Our target was a plasmid maintenance system killer protein from bacteria. The binding site lay across a helical surface and the loops beside it, including the start of the chain, and mixed acidic side chains with methionines and small alanines.

Target sequence: MIQTFADGATRRLFEDDRRRGFRGLDYERALMLLDALDAATSLAALRSLQATRLHALKGPHKGRWAMTVNARWRISFRFRAGNAGEVRIEDYHKG

The binder was a nanobody, which began as: QVQLVESGGGMVQPGGSLRLSCAASGFTFSRNMMSWVRRAPGKGPEWVSTISRFGVLSSYAESVEGRFTISRDNAKNTLYLQMNSLKPEDTALYYCAKIDRDSDPGDYEYWGQGTQVTVSS

Backbone model:
Amino acid sequence: MIQTFADGATRRLFEDDRRRGFRGLDYERALMLLDALDAATSLAALRSLQATRLHALKGPHKGRWAMTVNARWRISFRFRAGNAGEVRIEDYHKG
Amino acid sequence: QVQLVESGGGMVQPGGSLRLSCAASGFTFSRNMMSWVRRAPGKGPEWVSTISRFGVLSSYAESVEGRFTISRDNAKNTLYLQMNSLKPEDTALYYCAKIDRDSDPGDYEYWGQGTQVTVSS
Repeated sequence: MIQTFADGATRRLFEDDRRRGFRGLDYERALMLLDALDAATSLAALRSLQATRLHALKGPHKGRWAMTVNARWRISFRFRAGNAGEVRIEDYHKG
Repeated sequence: QVQLVESGGGMVQPGGSLRLSCAASGFTFSRNMMSWVRRAPGKGPEWVSTISRFGVLSSYAESVEGRFTISRDNAKNTLYLQMNSLKPEDTALYYCAKIDRDSDPGDYEYWGQGTQVTVSS
């Protein structure tokens, strides 16, 4: 279950369907991925949905995971004991 | 006010099937993750299954995986549990639940009486 967000724009999208702050985001896909993340009890559950494109982040973001939304945007998060934290929709180019 | 009304329980023989329904009102059903929880005689609550808002991800307790299927119809504000290959250990009072995000992990809001499922030969 999602416990925390790393920014307010991602939180407002998930909680209120407030579609602002992400130019070029596929909002429907982002919402579907956030809903899957909120319902997930394990990373294996997310990985079994090939549409999530779940992958581990490396380097300075080691310990975080991501799901691809589209060419520009991904959803990154930490995952521990069935809970997701520091959830953020982020631009790939910002690293 | 939140109301959850479970139905579809009954008595069946081992190997039988039942389909439970949960009619929801008093909240925006399509914006909430939903679960089934059961209470067997003499036991505390046991999580059975959870479904995301759009039904993209469903998860199950190991004891029911492969036999039970959770689904939802957001146009009808209804949650379902299809139970196949029922076993005597599935005997319980079944509740649908709205997950309370502001409470302790694993807390549920139960607003109905549940529906009794009895599996006996």

Nothing here was measured: every structure and every effect on binding was a computed prediction. Each mutant was built on the best design so far, the incumbent, and compared with it. Residues were numbered sequentially along each chain, not by an antibody scheme.

The first mutant carried R101→E in CDR3, the third binding loop. The arginine had touched target M1, hydrogen-bonded to the I2 backbone and formed a salt bridge with D38. The predicted verdict was a severe setback. No reliable pose emerged, but an acid facing the target's D38 would probably have turned attraction into repulsion.

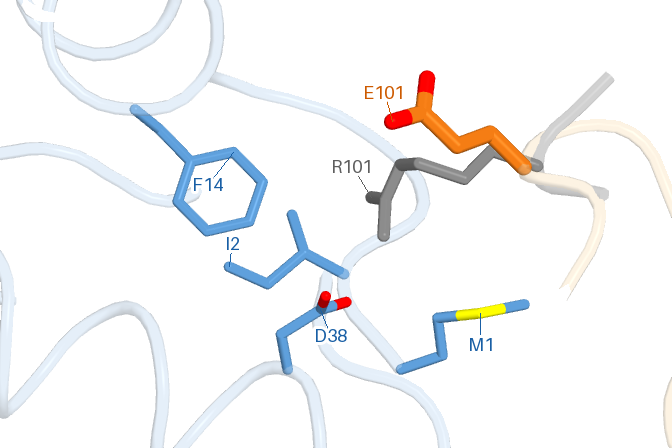
R101→E overlaid on the earlier pose, with the old side chain gray, the new one orange, and target M1, I2, F14 and D38 blue. Dashes in these pictures mark polar contacts in a single prediction; a bond that most other predictions lack is treated as absent in the text.

In the same loop, I99→Y replaced an isoleucine that rested against target M1. In terms of predicted binding, this was a step backward. The tyrosine could not be placed with confidence; its ring may have been too large for that contact.

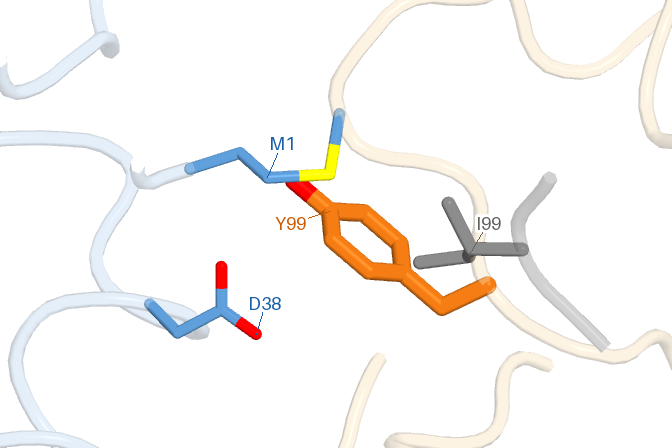
I99→Y overlaid on the earlier pose, beside target M1 and D38.

R101→W exchanged the arginine that engaged target M1, I2 and D38 for tryptophan. Introduced into the binder, it badly compromised the computed affinity. The pose was uncertain, but a bulky neutral ring presumably could not make up for the salt bridge.

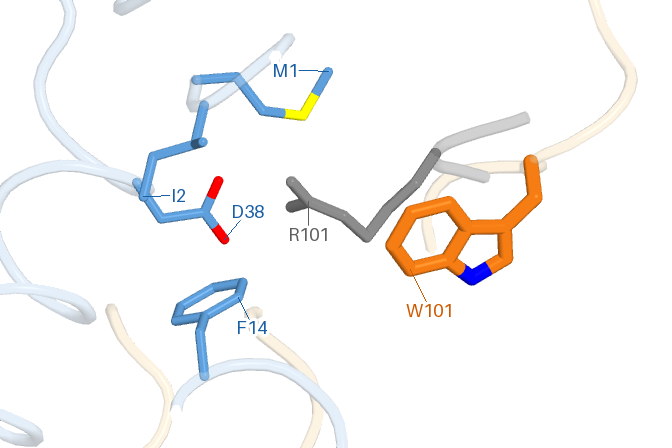
R101→W on the earlier pose, near target M1, I2 and D38.

Over in CDR2, R53→Y changed an arginine that lay against target F14, hydrogen-bonded to its backbone and paired with the charge of D35. The predicted effect was strongly negative. No dependable geometry resulted, though losing a positive charge beside an acid was a plausible cause.

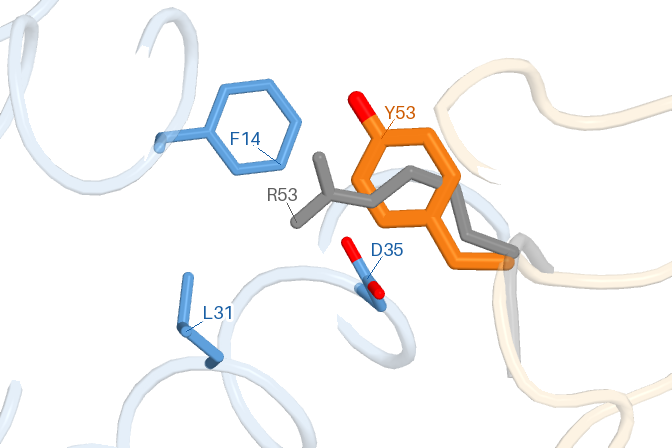
R53→Y on the earlier pose, with target F14, L31 and D35.

In CDR1, M33→Y replaced a methionine nestled among target M1, D38 and A39. This mutant was predicted to associate far less readily than the incumbent. Its placement was unresolved; a rigid ring probably needed more room than that niche offered.

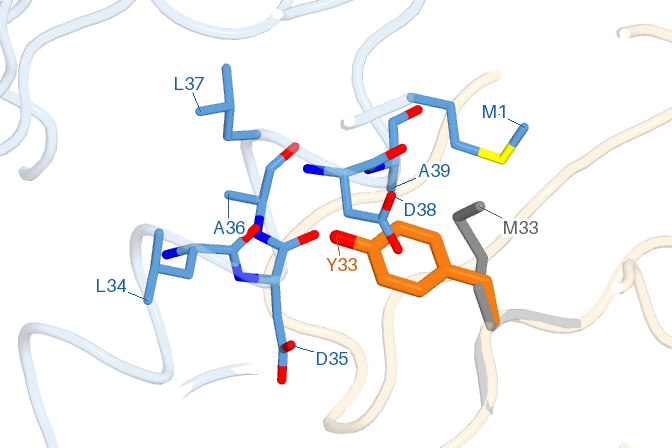
M33→Y superimposed on the earlier pose, facing target M1, D38 and A39.

R101→K kept the positive charge where arginine had met target M1, I2 and D38. In short, the prediction was a major setback. With no trustworthy pose, the inference was that charge alone did not suffice: lysine lacked arginine's reach and its flat array of hydrogen-bond donors.

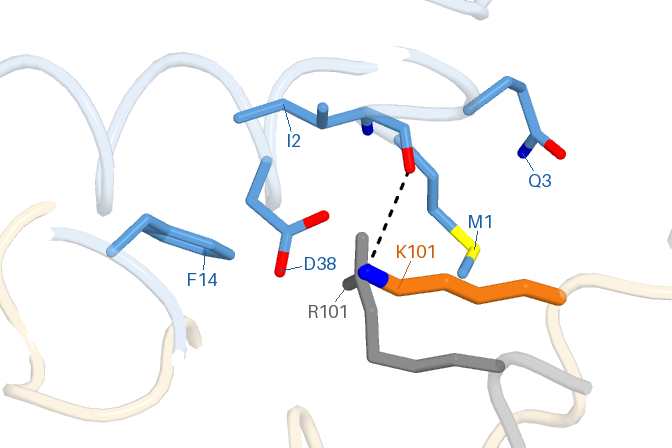
R101→K near target M1, I2, Q3 and D38.

M33→L put leucine where methionine had touched target M1, D38 and A39. For modelled binding, it was an improvement, and the mutant became the incumbent. Leucine sat against target A39, while binder R101 lost its hydrogen bond to target I2. Those contacts did not explain the gain, although a compact, less flexible side chain may have been easier to accommodate.

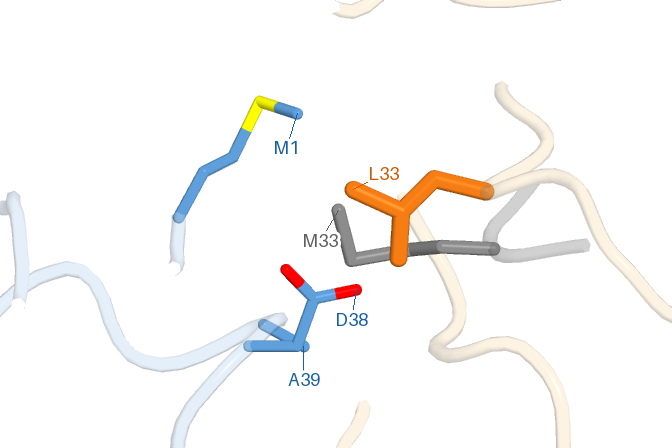
M33→L among target M1, D38 and A39.

On that background, V56→Y altered a CDR2 valine that contacted target M32, D35 and A36, its backbone hydrogen-bonding to D35. The substitution left the expected affinity sharply reduced. No convincing pose was found; the ring may have pushed the loop away from the helix.

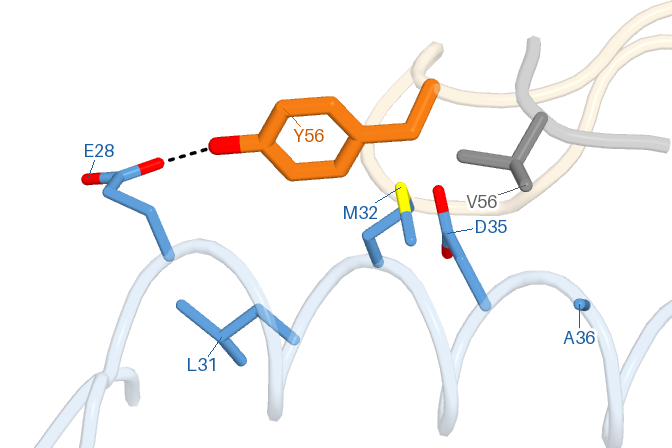
V56→Y beside target M32, D35 and A36.

The next mutant combined R31→K in CDR1 with D104→G in CDR3. The arginine had only grazed target E15 and D16, and the aspartate had no consistent partner. The effect on predicted binding was positive, and both substitutions were carried forward. Lysine brushed the same acids, and glycine skimmed target M1 and Q3. Removing a negative charge near an acidic site may have helped, but neither substitution could be credited alone.

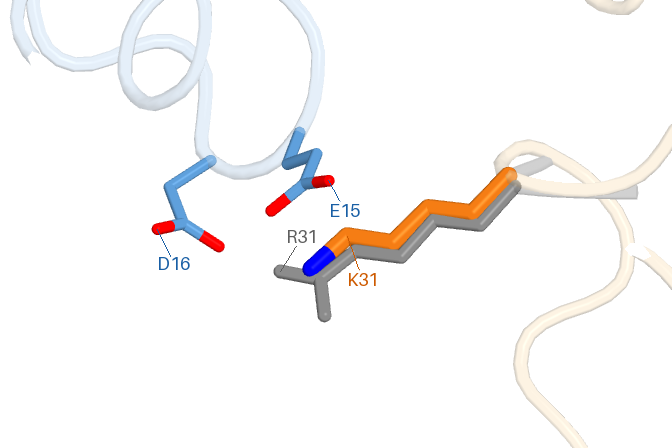
R31→K alongside target E15 and D16.

S52→L replaced a CDR2 serine tucked against target D35 and hydrogen-bonded to it. The mutant was computed to associate much less readily. It had no well-defined pose, and leucine probably crowded the aspartate while offering it no hydroxyl.

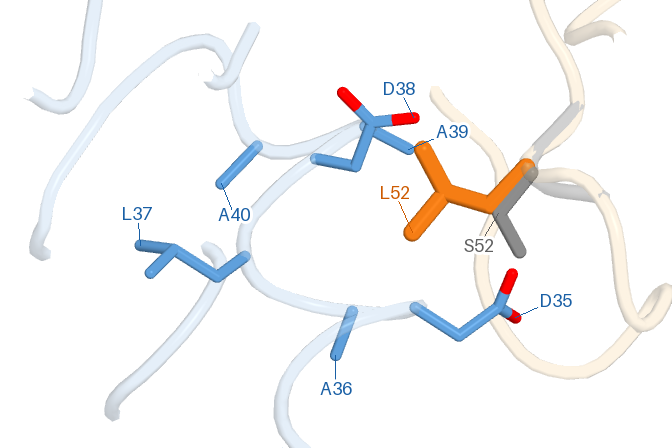
S52→L overlaid on the earlier pose, along target D35 through A40.

F54→R changed a CDR2 phenylalanine that leaned on target D35 and bonded to it through the backbone. The predicted result was a large setback. Arginine made a salt bridge with target D35, touched L31 and hydrogen-bonded to that residue's backbone, and binder K31 gained a salt bridge with target D16. But binder S52 lost its hold on target D35, and binder R53 lost its backbone bond there. The new charge pairs apparently could not repay that disruption.

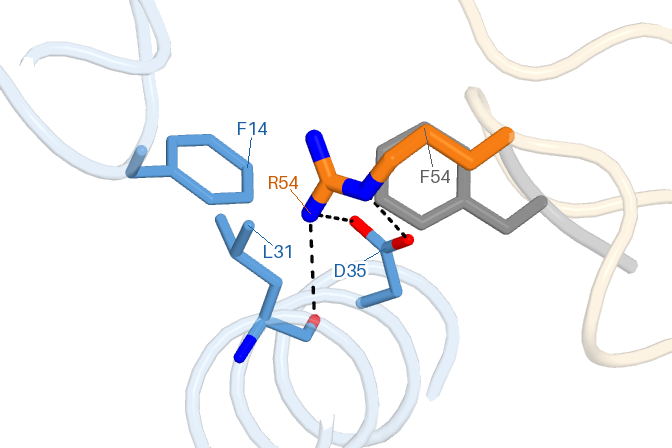
F54→R with target F14, L31 and D35.

P105→L swapped a CDR3 proline that lay against target M1. In terms of computed binding, it was neither a gain nor a loss, so proline stayed. Leucine reached target T41 as well as M1, suggesting that extra contact at this edge was worth little.

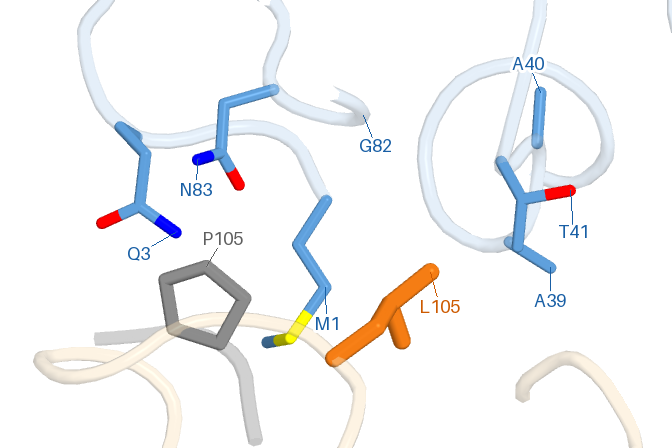
P105→L near target M1, Q3 and T41.

S52→R put a positive charge in place of the serine bonded to target D35. Once in the binder, it severely weakened the predicted affinity. The complex could not be modelled reliably. As with leucine, the likely problem was size, even with a complementary charge.

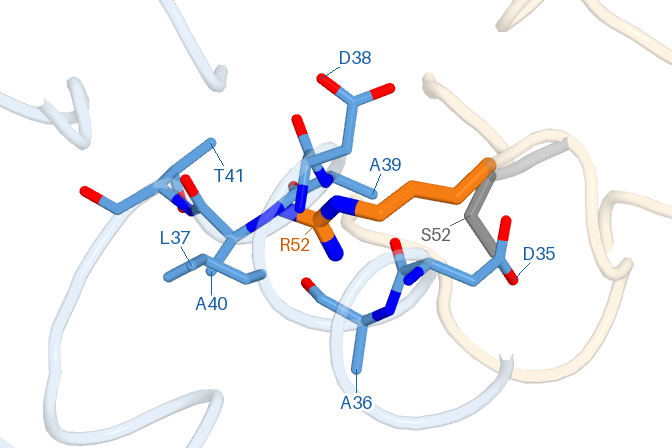
S52→R on the earlier pose, along target D35 through T41.

L57→Y replaced a CDR2 leucine that covered target A36, A39, A40 and L49. The modelled effect on binding was negative. Tyrosine retained only target A36 and L49, and binder V56 lost touch with target A36. A flat ring seemed to match this nonpolar patch less well than a branched chain.

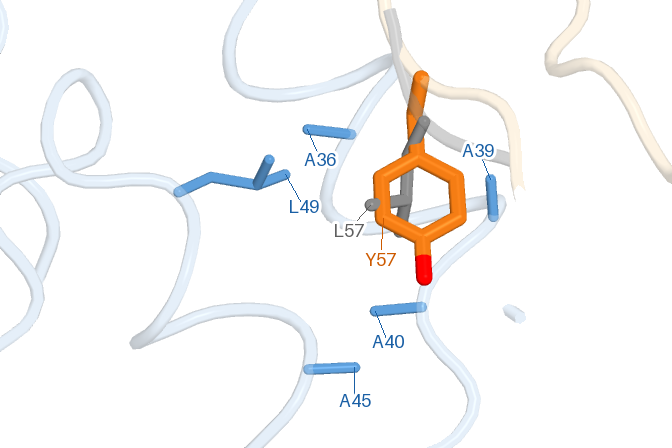
L57→Y by target A36, A39, A40 and L49.

Further along CDR2, S59→N changed a serine that scarcely reached target A39 and T41. This mutant was predicted to associate more readily, and it took over as the incumbent. Asparagine hydrogen-bonded to the backbone of target A39, its longer side chain probably spanning a gap that serine could not.

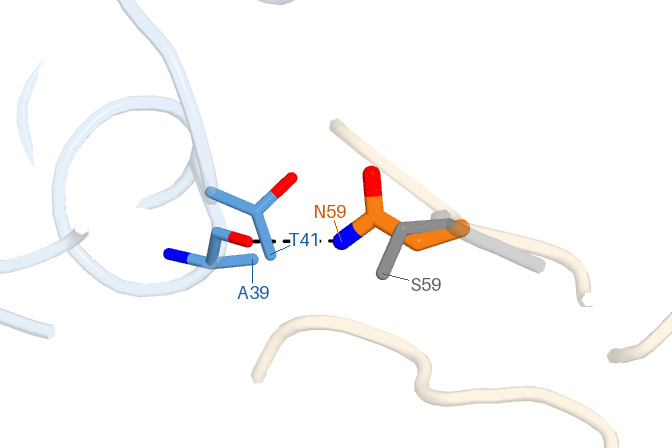
S59→N beside target A39 and T41.

R101→K was then tried on this incumbent, where arginine bonded to the target's I2 backbone and paired with D38. The computed verdict was a heavy setback. Lysine merely rested on target M1, supporting the idea that those polar interactions depended on arginine's shape.

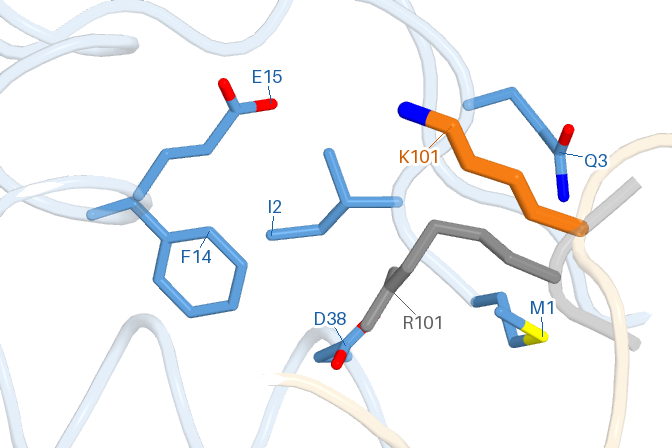
R101→K with target M1, I2, F14 and D38.

Another mutant paired G55→S with R101→K. The CDR2 glycine had lightly touched target D35, while the arginine held target I2 and D38. For predicted binding, the pair was a step backward. Serine stayed marginal, and lysine lay against target M1 and Q3. Binder R53 gained a salt bridge with target D35, and binder N59 reached target T41. The loss was milder than with lysine alone, so serine may have compensated indirectly, though it was never tested by itself.

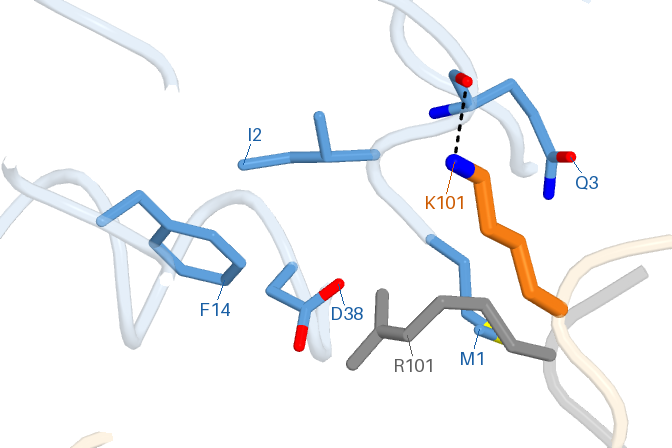
R101→K in the double mutant, near target M1, I2, Q3 and D38.

V56→K placed lysine where valine had fitted against target M32, D35 and A36. Its introduction greatly compromised the expected affinity. The binding arrangement was left in doubt, but together with the tyrosine result, this suggested a need for a compact nonpolar residue.

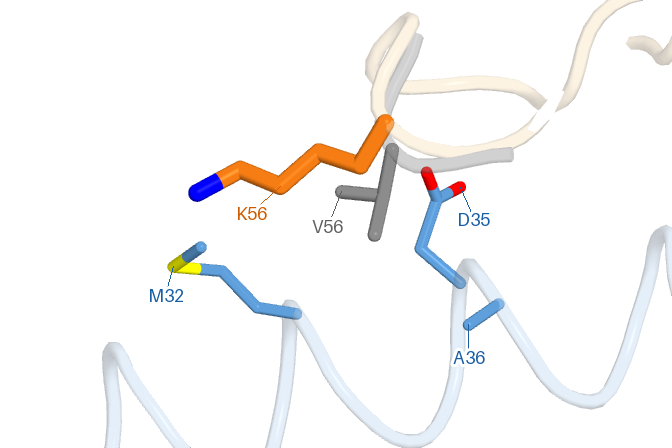
V56→K superimposed on the earlier pose, facing target M32, D35 and A36.

L57→V came together with P105→Y. The leucine had spanned target A36, A39, A40 and L49, whereas the proline had no lasting contact in this incumbent. The predicted effect was strongly negative. Valine reached only target A36 and A39, binder V56 slipped off target A36, and tyrosine met target T41. Poorer coverage of the nonpolar patch was a likely cause, but the substitutions were not separated.

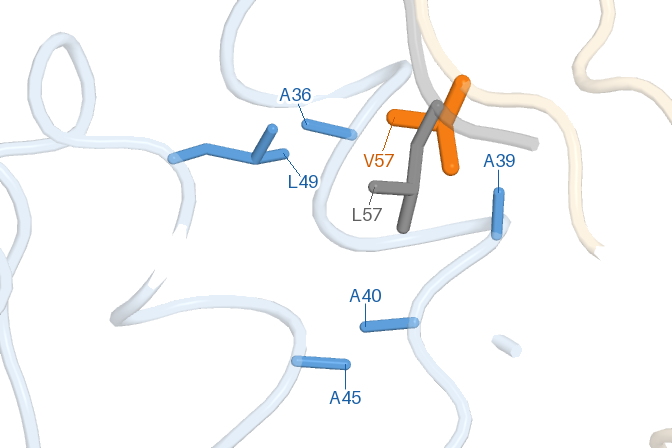
L57→V by target A36, A39, A40 and L49.

The best design overall therefore carried R31→K, M33→L, S59→N and D104→G. It was predicted to bind far better than the starting nanobody, with moderate confidence in the modelled interface.

Its sequence was: QVQLVESGGGMVQPGGSLRLSCAASGFTFSKNLMSWVRRAPGKGPEWVSTISRFGVLSNYAESVEGRFTISRDNAKNTLYLQMNSLKPEDTALYYCAKIDRDSGPGDYEYWGQGTQVTVSS

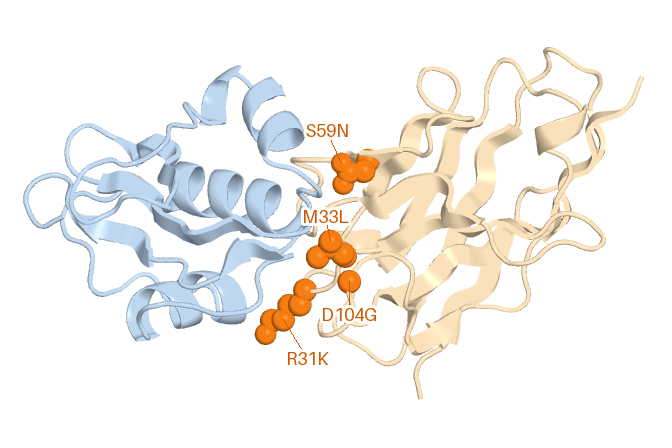
The whole final complex, with the target pale blue, the binder pale orange and side chains that differ from the start as orange spheres.

So what did this target want from a binder? The predictions favored a CDR2 loop fitted closely around target D35, with a small hydrogen-bonding serine at binder position 52 and backbone bonds from R53, F54 and V56. They also favored arginine at binder position 53, against target F14, and at 101, linking the target's I2 backbone with D38.

Around that polar core, they preferred aliphatic side chains of matching size: binder L33 by target A39, binder V56 by target M32 and A36, binder L57 across the target's alanines and L49, and binder I99 on target M1. Asparagine at binder position 59 added a bond to the target's backbone, while binder K31 and G104 were supported only as a pair.

The changes to avoid, by these predictions, were tyrosines in the closely fitted positions, larger residues at binder positions 52 and 56, and the loss of either key arginine, even to lysine at 101. Nor did the target's acids reward simply adding positive charge at binder positions 52, 54 or 56, where preserving the fit around target D35 appeared to matter more.